Designing a minibinder against a Halobacteroidaceae transcriptional regulator

The target is a metal-binding transcriptional regulator from Halobacteroidaceae, possibly a single domain of it.

Target sequence: MFLKKIEVETIRRCGADKTKIRFRTRPSTDISELLPYLNATYPDSIYYAKKPSLELKKDDAVILLESEAIVLNELSNTTQGIKLIDWVKEEINRVYKNKDQIEPDYTSKENLSVPELYKNLPQLNCSECGEVTCLAFATKFVKGEYELEACSPLFTDDYQGIRERLEDYI

Starting binder: SISAAFKKIAKKKSKKEAIALIKEARSFLADEDDEEEELVEDENGEYLPRSLASLADKLAMNDEGEQFAAYLIQLYLELQ

All structures and effects on binding described here come from computer prediction, not laboratory measurement.

Step 1. Problem: Is A25G/E66Q predicted to impair binding? Solution: No, predicted binding improves, and this becomes the baseline. Binder position 25 makes no steady target contact. On helix 4, E66 touches target R12 and hydrogen-bonds to the R13 backbone, whereas neutral Q66 lies against target I11 and R12. Binder A60 gains target I21, while A53 loses its backbone hydrogen bond to target T78 and I73 loses target I11. These mixed changes leave the gain unexplained.

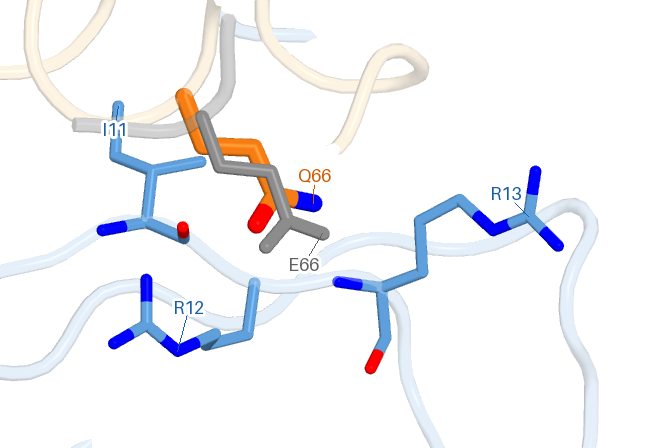
E66Q beside target I11, R12 and R13, with the old side chain gray, the new one orange and target residues blue. Only one of the repeated predictions is pictured each time, with dashes for its possible hydrogen bonds; the text follows the consensus of the predictions, so the two can differ.

Step 2. Problem: With M61Q/E78N, would the modelled binder hold on more firmly? Solution: No, less firmly. On helix 3, M61 rests against target R13 and T19; polar Q61 keeps R13 and hydrogen-bonds to the T19 backbone instead. Binder position 78 goes from no steady contact to grazing target K5. Neither mutation can be blamed alone.

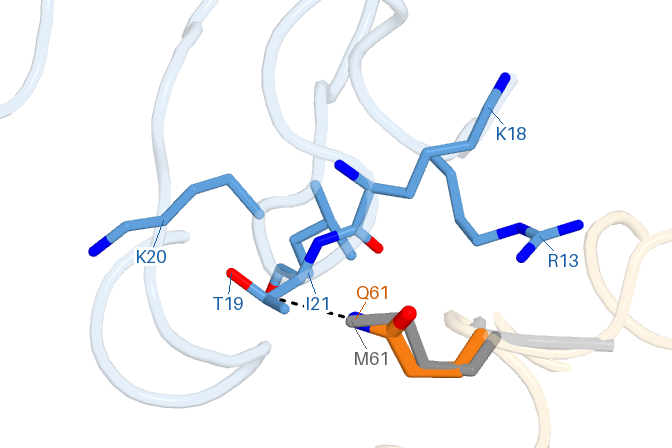
M61Q with target R13, T19 and I21.

Step 3. Problem: Would you expect E24L to loosen the hold? Solution: Yes, it is predicted to loosen. Neither side chain at this helix 1 position steadily touches the target, so contacts offer no explanation.

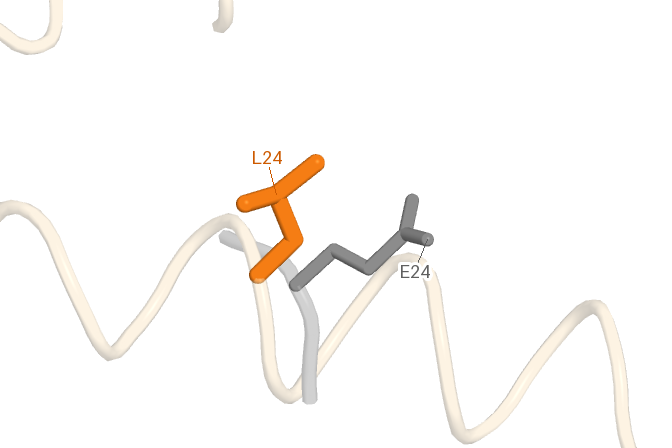
E24L, with no target residue near enough to draw.

Step 4. Problem: Does Q67D/A70W/Q80N improve computed affinity? Solution: No, computed affinity drops sharply, and no reliable pose emerges. In the baseline, A70 on helix 4 sits against target strand residues T10 and I11, where tryptophan may not fit. Q67 only brushes target E9 and T10, and Q80 target I82 and D86. Aspartate near E9 could add repulsion.

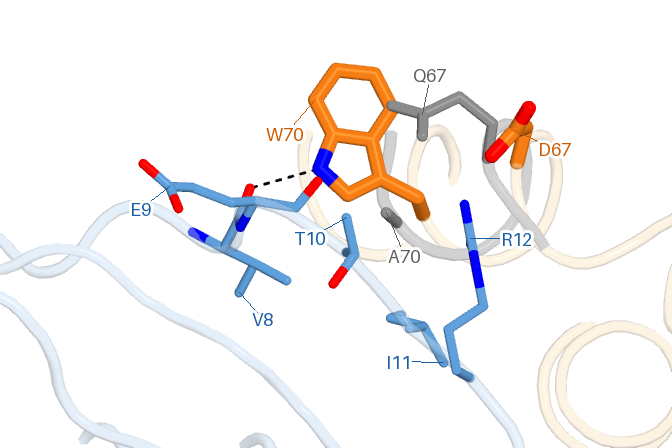
A70W and Q67D with target E9, T10 and I11.

Step 5. Problem: Predict the consequence of D57L/M61F/A69V for target engagement. Solution: Probably far weaker engagement, as the model cannot place the binder with confidence. Binder D57 touches target N77 and hydrogen-bonds twice to T78, once through the target backbone. Leucine's side chain cannot form such bonds, a plausible cause. However, M61 against target R13 and T19, and A69 at the edge of target I11, also give way to bulkier residues.

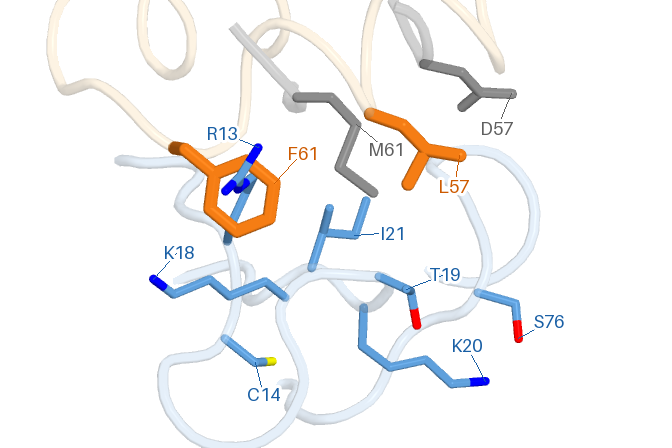
M61F and D57L overlaid on the earlier pose, near target R13, T19 and I21.

Step 6. Problem: Does L21A/A53T/M61Q impair modelled binding? Solution: No, modelled binding improves, and all three mutations join the baseline. Binder position 21 stays off the interface. On helix 3, A53 only grazes target T78 and T79, while T53 makes a backbone hydrogen bond to T78. Q61 keeps target R13 but not T19. Binder I73 regains target I11, as Q66 loses it and A60 loses target I21. M61Q also appears in step 2, so the accompanying mutations seem to matter.

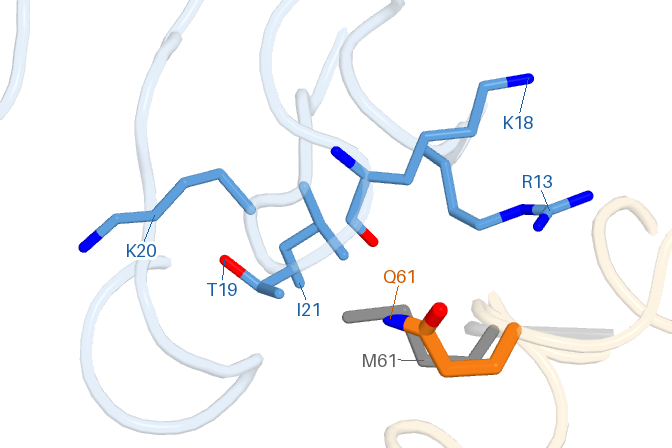
M61Q among target R13, K18, T19 and I21.

Step 7. Problem: Had the binder carried A56F/E78W, would its predicted grip be firmer? Solution: No, it is predicted to be much looser. A56 on helix 3 touches target T78, and F56 reaches target I82 as well; binder position 78 has no steady contact either way. Yet T53 loses its bond to target T78, D57 loses target N77, and I73 loses target I11. The ring may wedge the helix away.

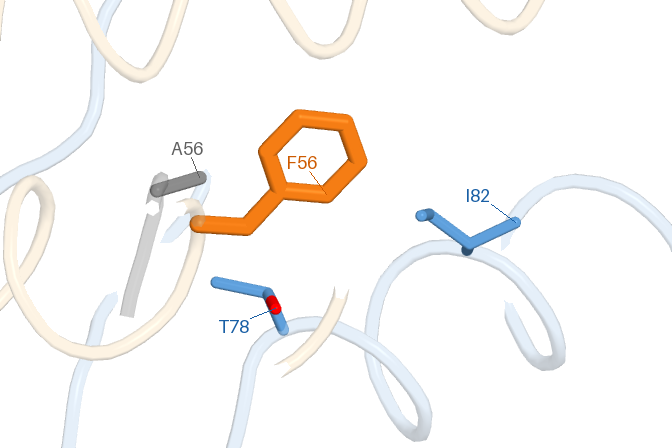
A56F beside target T78 and I82.

Step 8. Problem: Would you expect D57N/Q61L/Y76L to loosen the hold? Solution: Yes, in the model it loosens greatly. N57 keeps target N77 and the bond to the T78 backbone, but gives up aspartate's second hydrogen bond and its packing with T78. L61 still meets target R13, and L76 target I82. Binder Q66 gains target I11, while T53 loses its bond to T78. Thinner hydrogen bonding around T78 is a likely, though unisolated, cause.

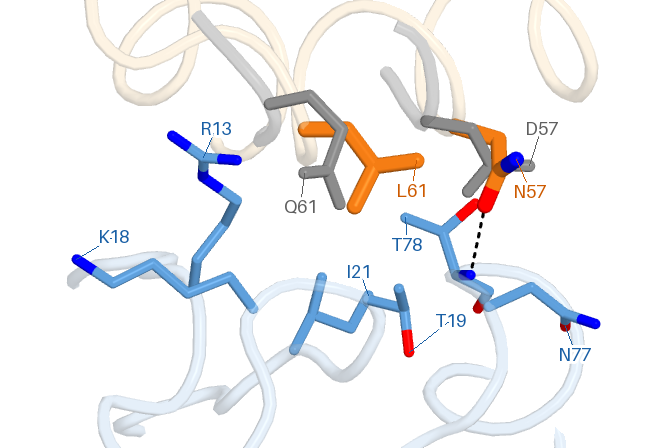
D57N and Q61L with target R13, N77 and T78.

Step 9. Problem: Does P49M raise predicted affinity? Solution: Yes, predicted affinity rises, and P49M enters the baseline. Neither residue makes steady target contact, but binder Q80 gains a hydrogen bond to target D86. Replacing proline may let helix 3 settle differently, an indirect effect that the contacts cannot confirm.

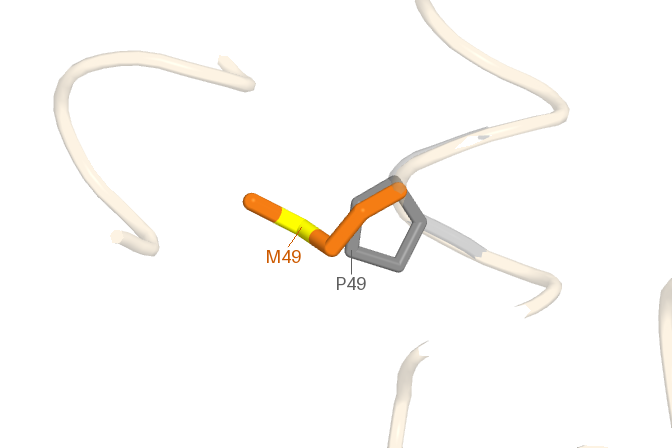
P49M, with no target residue close enough to show.

Step 10. Problem: Predict how A69I/Q74E affects target engagement. Solution: Probably much weaker engagement, with no trustworthy pose. On helix 4, Q74 lies against target E7 and hydrogen-bonds to the V8 backbone. Glutamate cannot donate a side-chain hydrogen bond and brings negative charge near E7. Isoleucine may also crowd target I11, which A69 only skims.

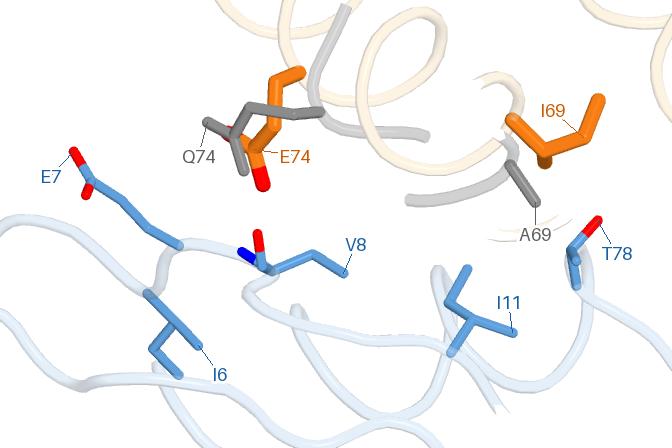
Q74E and A69I overlaid on the earlier pose, with target E7, V8 and I11.

Step 11. Problem: Is D33A/Y47K predicted to impair binding? Solution: No, predicted binding is left about intact, and the baseline stays. Binder position 33, in a loop, and 47, on helix 3, have no steady target contact before or after.

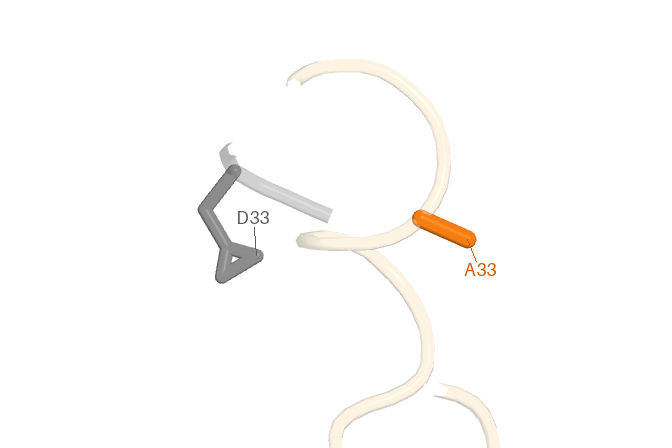
D33A with the old binder overlaid on the new pose and no target residue in range.

Step 12. Problem: With I73R, would the modelled hold be firmer? Solution: No, it is predicted to be far weaker, and the pose becomes uncertain. I73 on helix 4 nestles among target I11, F23, T78 and I82. This lone mutation probably forces a long, charged side chain into a largely hydrophobic pocket.

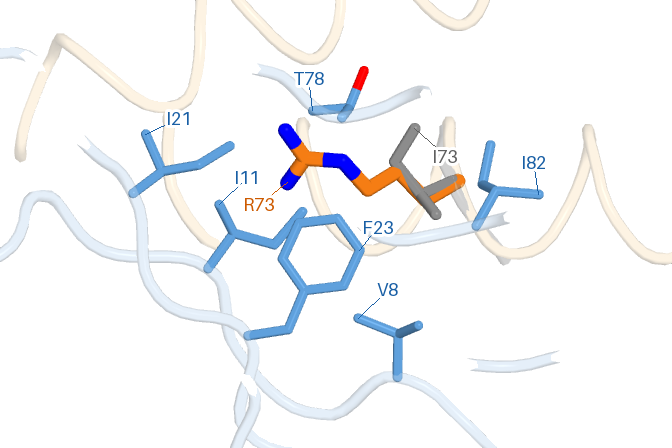
I73R overlaid on the earlier pose, among target I11, F23, T78 and I82.

Step 13. Problem: Would you expect A60I to loosen the hold? Solution: No, the computed hold is about unchanged, and the baseline stays. A60 on helix 3 only skims target I11, R13 and I21, while I60 packs against both isoleucines. Binder A56 loses target T78 and D57 loses target N77, perhaps cancelling the gain.

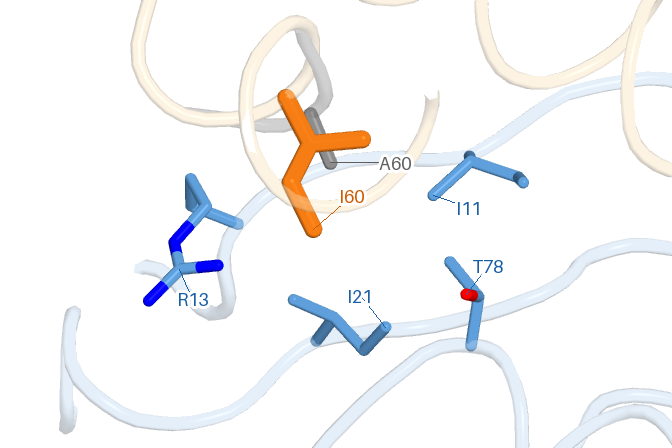
A60I with target I11, R13 and I21.

Step 14. Problem: Does D57R/A60V improve modelled affinity? Solution: No, modelled affinity falls steeply, without a dependable pose. Arginine reverses the charge and adds length where D57 bonds to target T78. Since position 60 tolerates isoleucine beside target I11 and I21, valine is the less likely culprit.

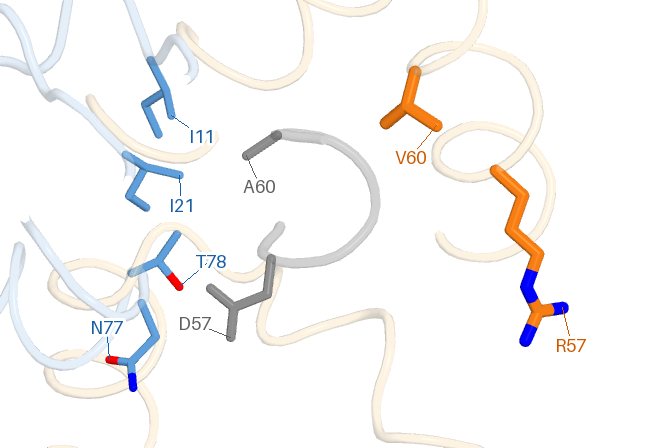
D57R and A60V overlaid on the earlier pose, with target I11, I21, N77 and T78.

Step 15. Problem: Predict the effect of D57A/A70L on target engagement. Solution: Probably far weaker engagement; the model finds no convincing placement. Alanine removes the carboxylate that bonds to target T78, and leucine adds bulk where A70 meets target T10 and I11. Either could suffice.

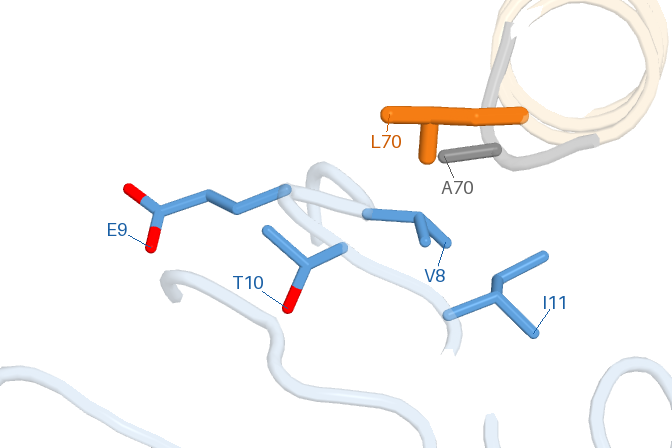
A70L against target V8, E9, T10 and I11.

Step 16. Problem: Does A70F/L77I/Q80N impair predicted binding? Solution: Yes, predicted binding is severely impaired, and no pose is reliable. Phenylalanine may crowd target T10 and I11, which A70 fits against. Isoleucine reshapes the side chain where L77 meets target I82 and I85, and asparagine may be too short to keep Q80's bond to target D86.

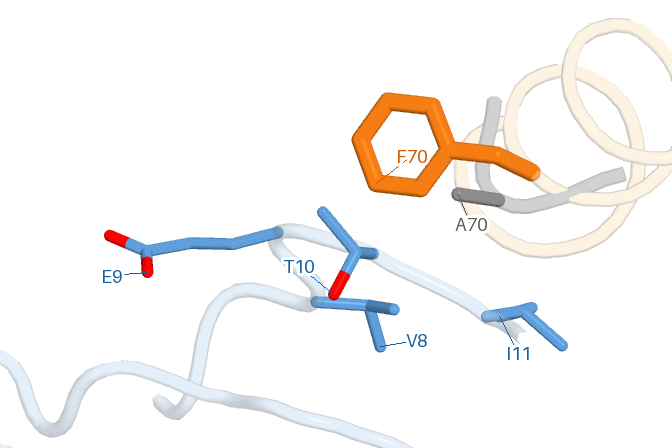
A70F facing target V8, E9, T10 and I11.

The best design is the step 9 baseline, carrying L21A/A25G/P49M/A53T/M61Q/E66Q. It is predicted to bind far better than the starting binder, with a confidently modelled interface.

Final binder: SISAAFKKIAKKKSKKEAIAAIKEGRSFLADEDDEEEELVEDENGEYLMRSLTSLADKLAQNDEGQQFAAYLIQLYLELQ

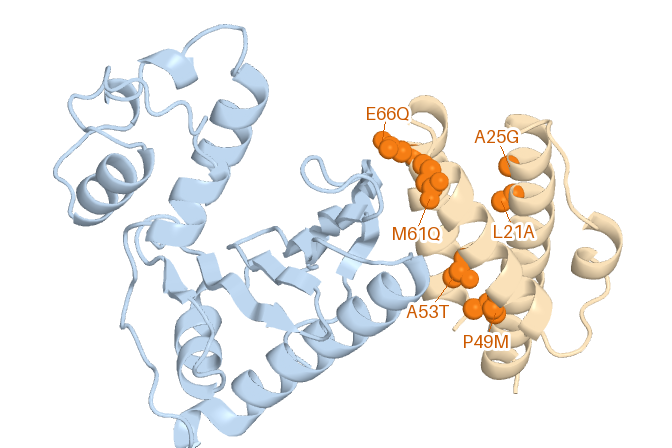
The final complex, with the target pale blue, the binder pale orange and side chains that differ from the start as orange spheres.

The predictions favor a binder whose helices 3 and 4 span the target's strand at residues 7 to 13 and its helix from T78 onward. The clearest preference is for a hydrophobic side chain, not arginine, where I73 meets target I11, F23, T78 and I82. Binder Y76 and L77 extend this packing to target I82 and I85. Around target T78, the predictions favor aspartate at binder position 57, supported by the T53 backbone bond and a small A56.

Along the strand, they favor a small residue at binder position 70 and neutral Q74 bonding to the target V8 backbone. Binder Q61 and Q66 rest against target R13 and R12, and Q80 reaches target D86. Position 60 accepts isoleucine without predicted gain.

Avoid bulk at binder positions 56, 69 and 70, replacement of D57, and negative charge beside target E7 or E9, bearing in mind that these changes appear only in combination with others. Positions without target contacts also deserve care, since E24L and P49M each shift predicted binding on their own.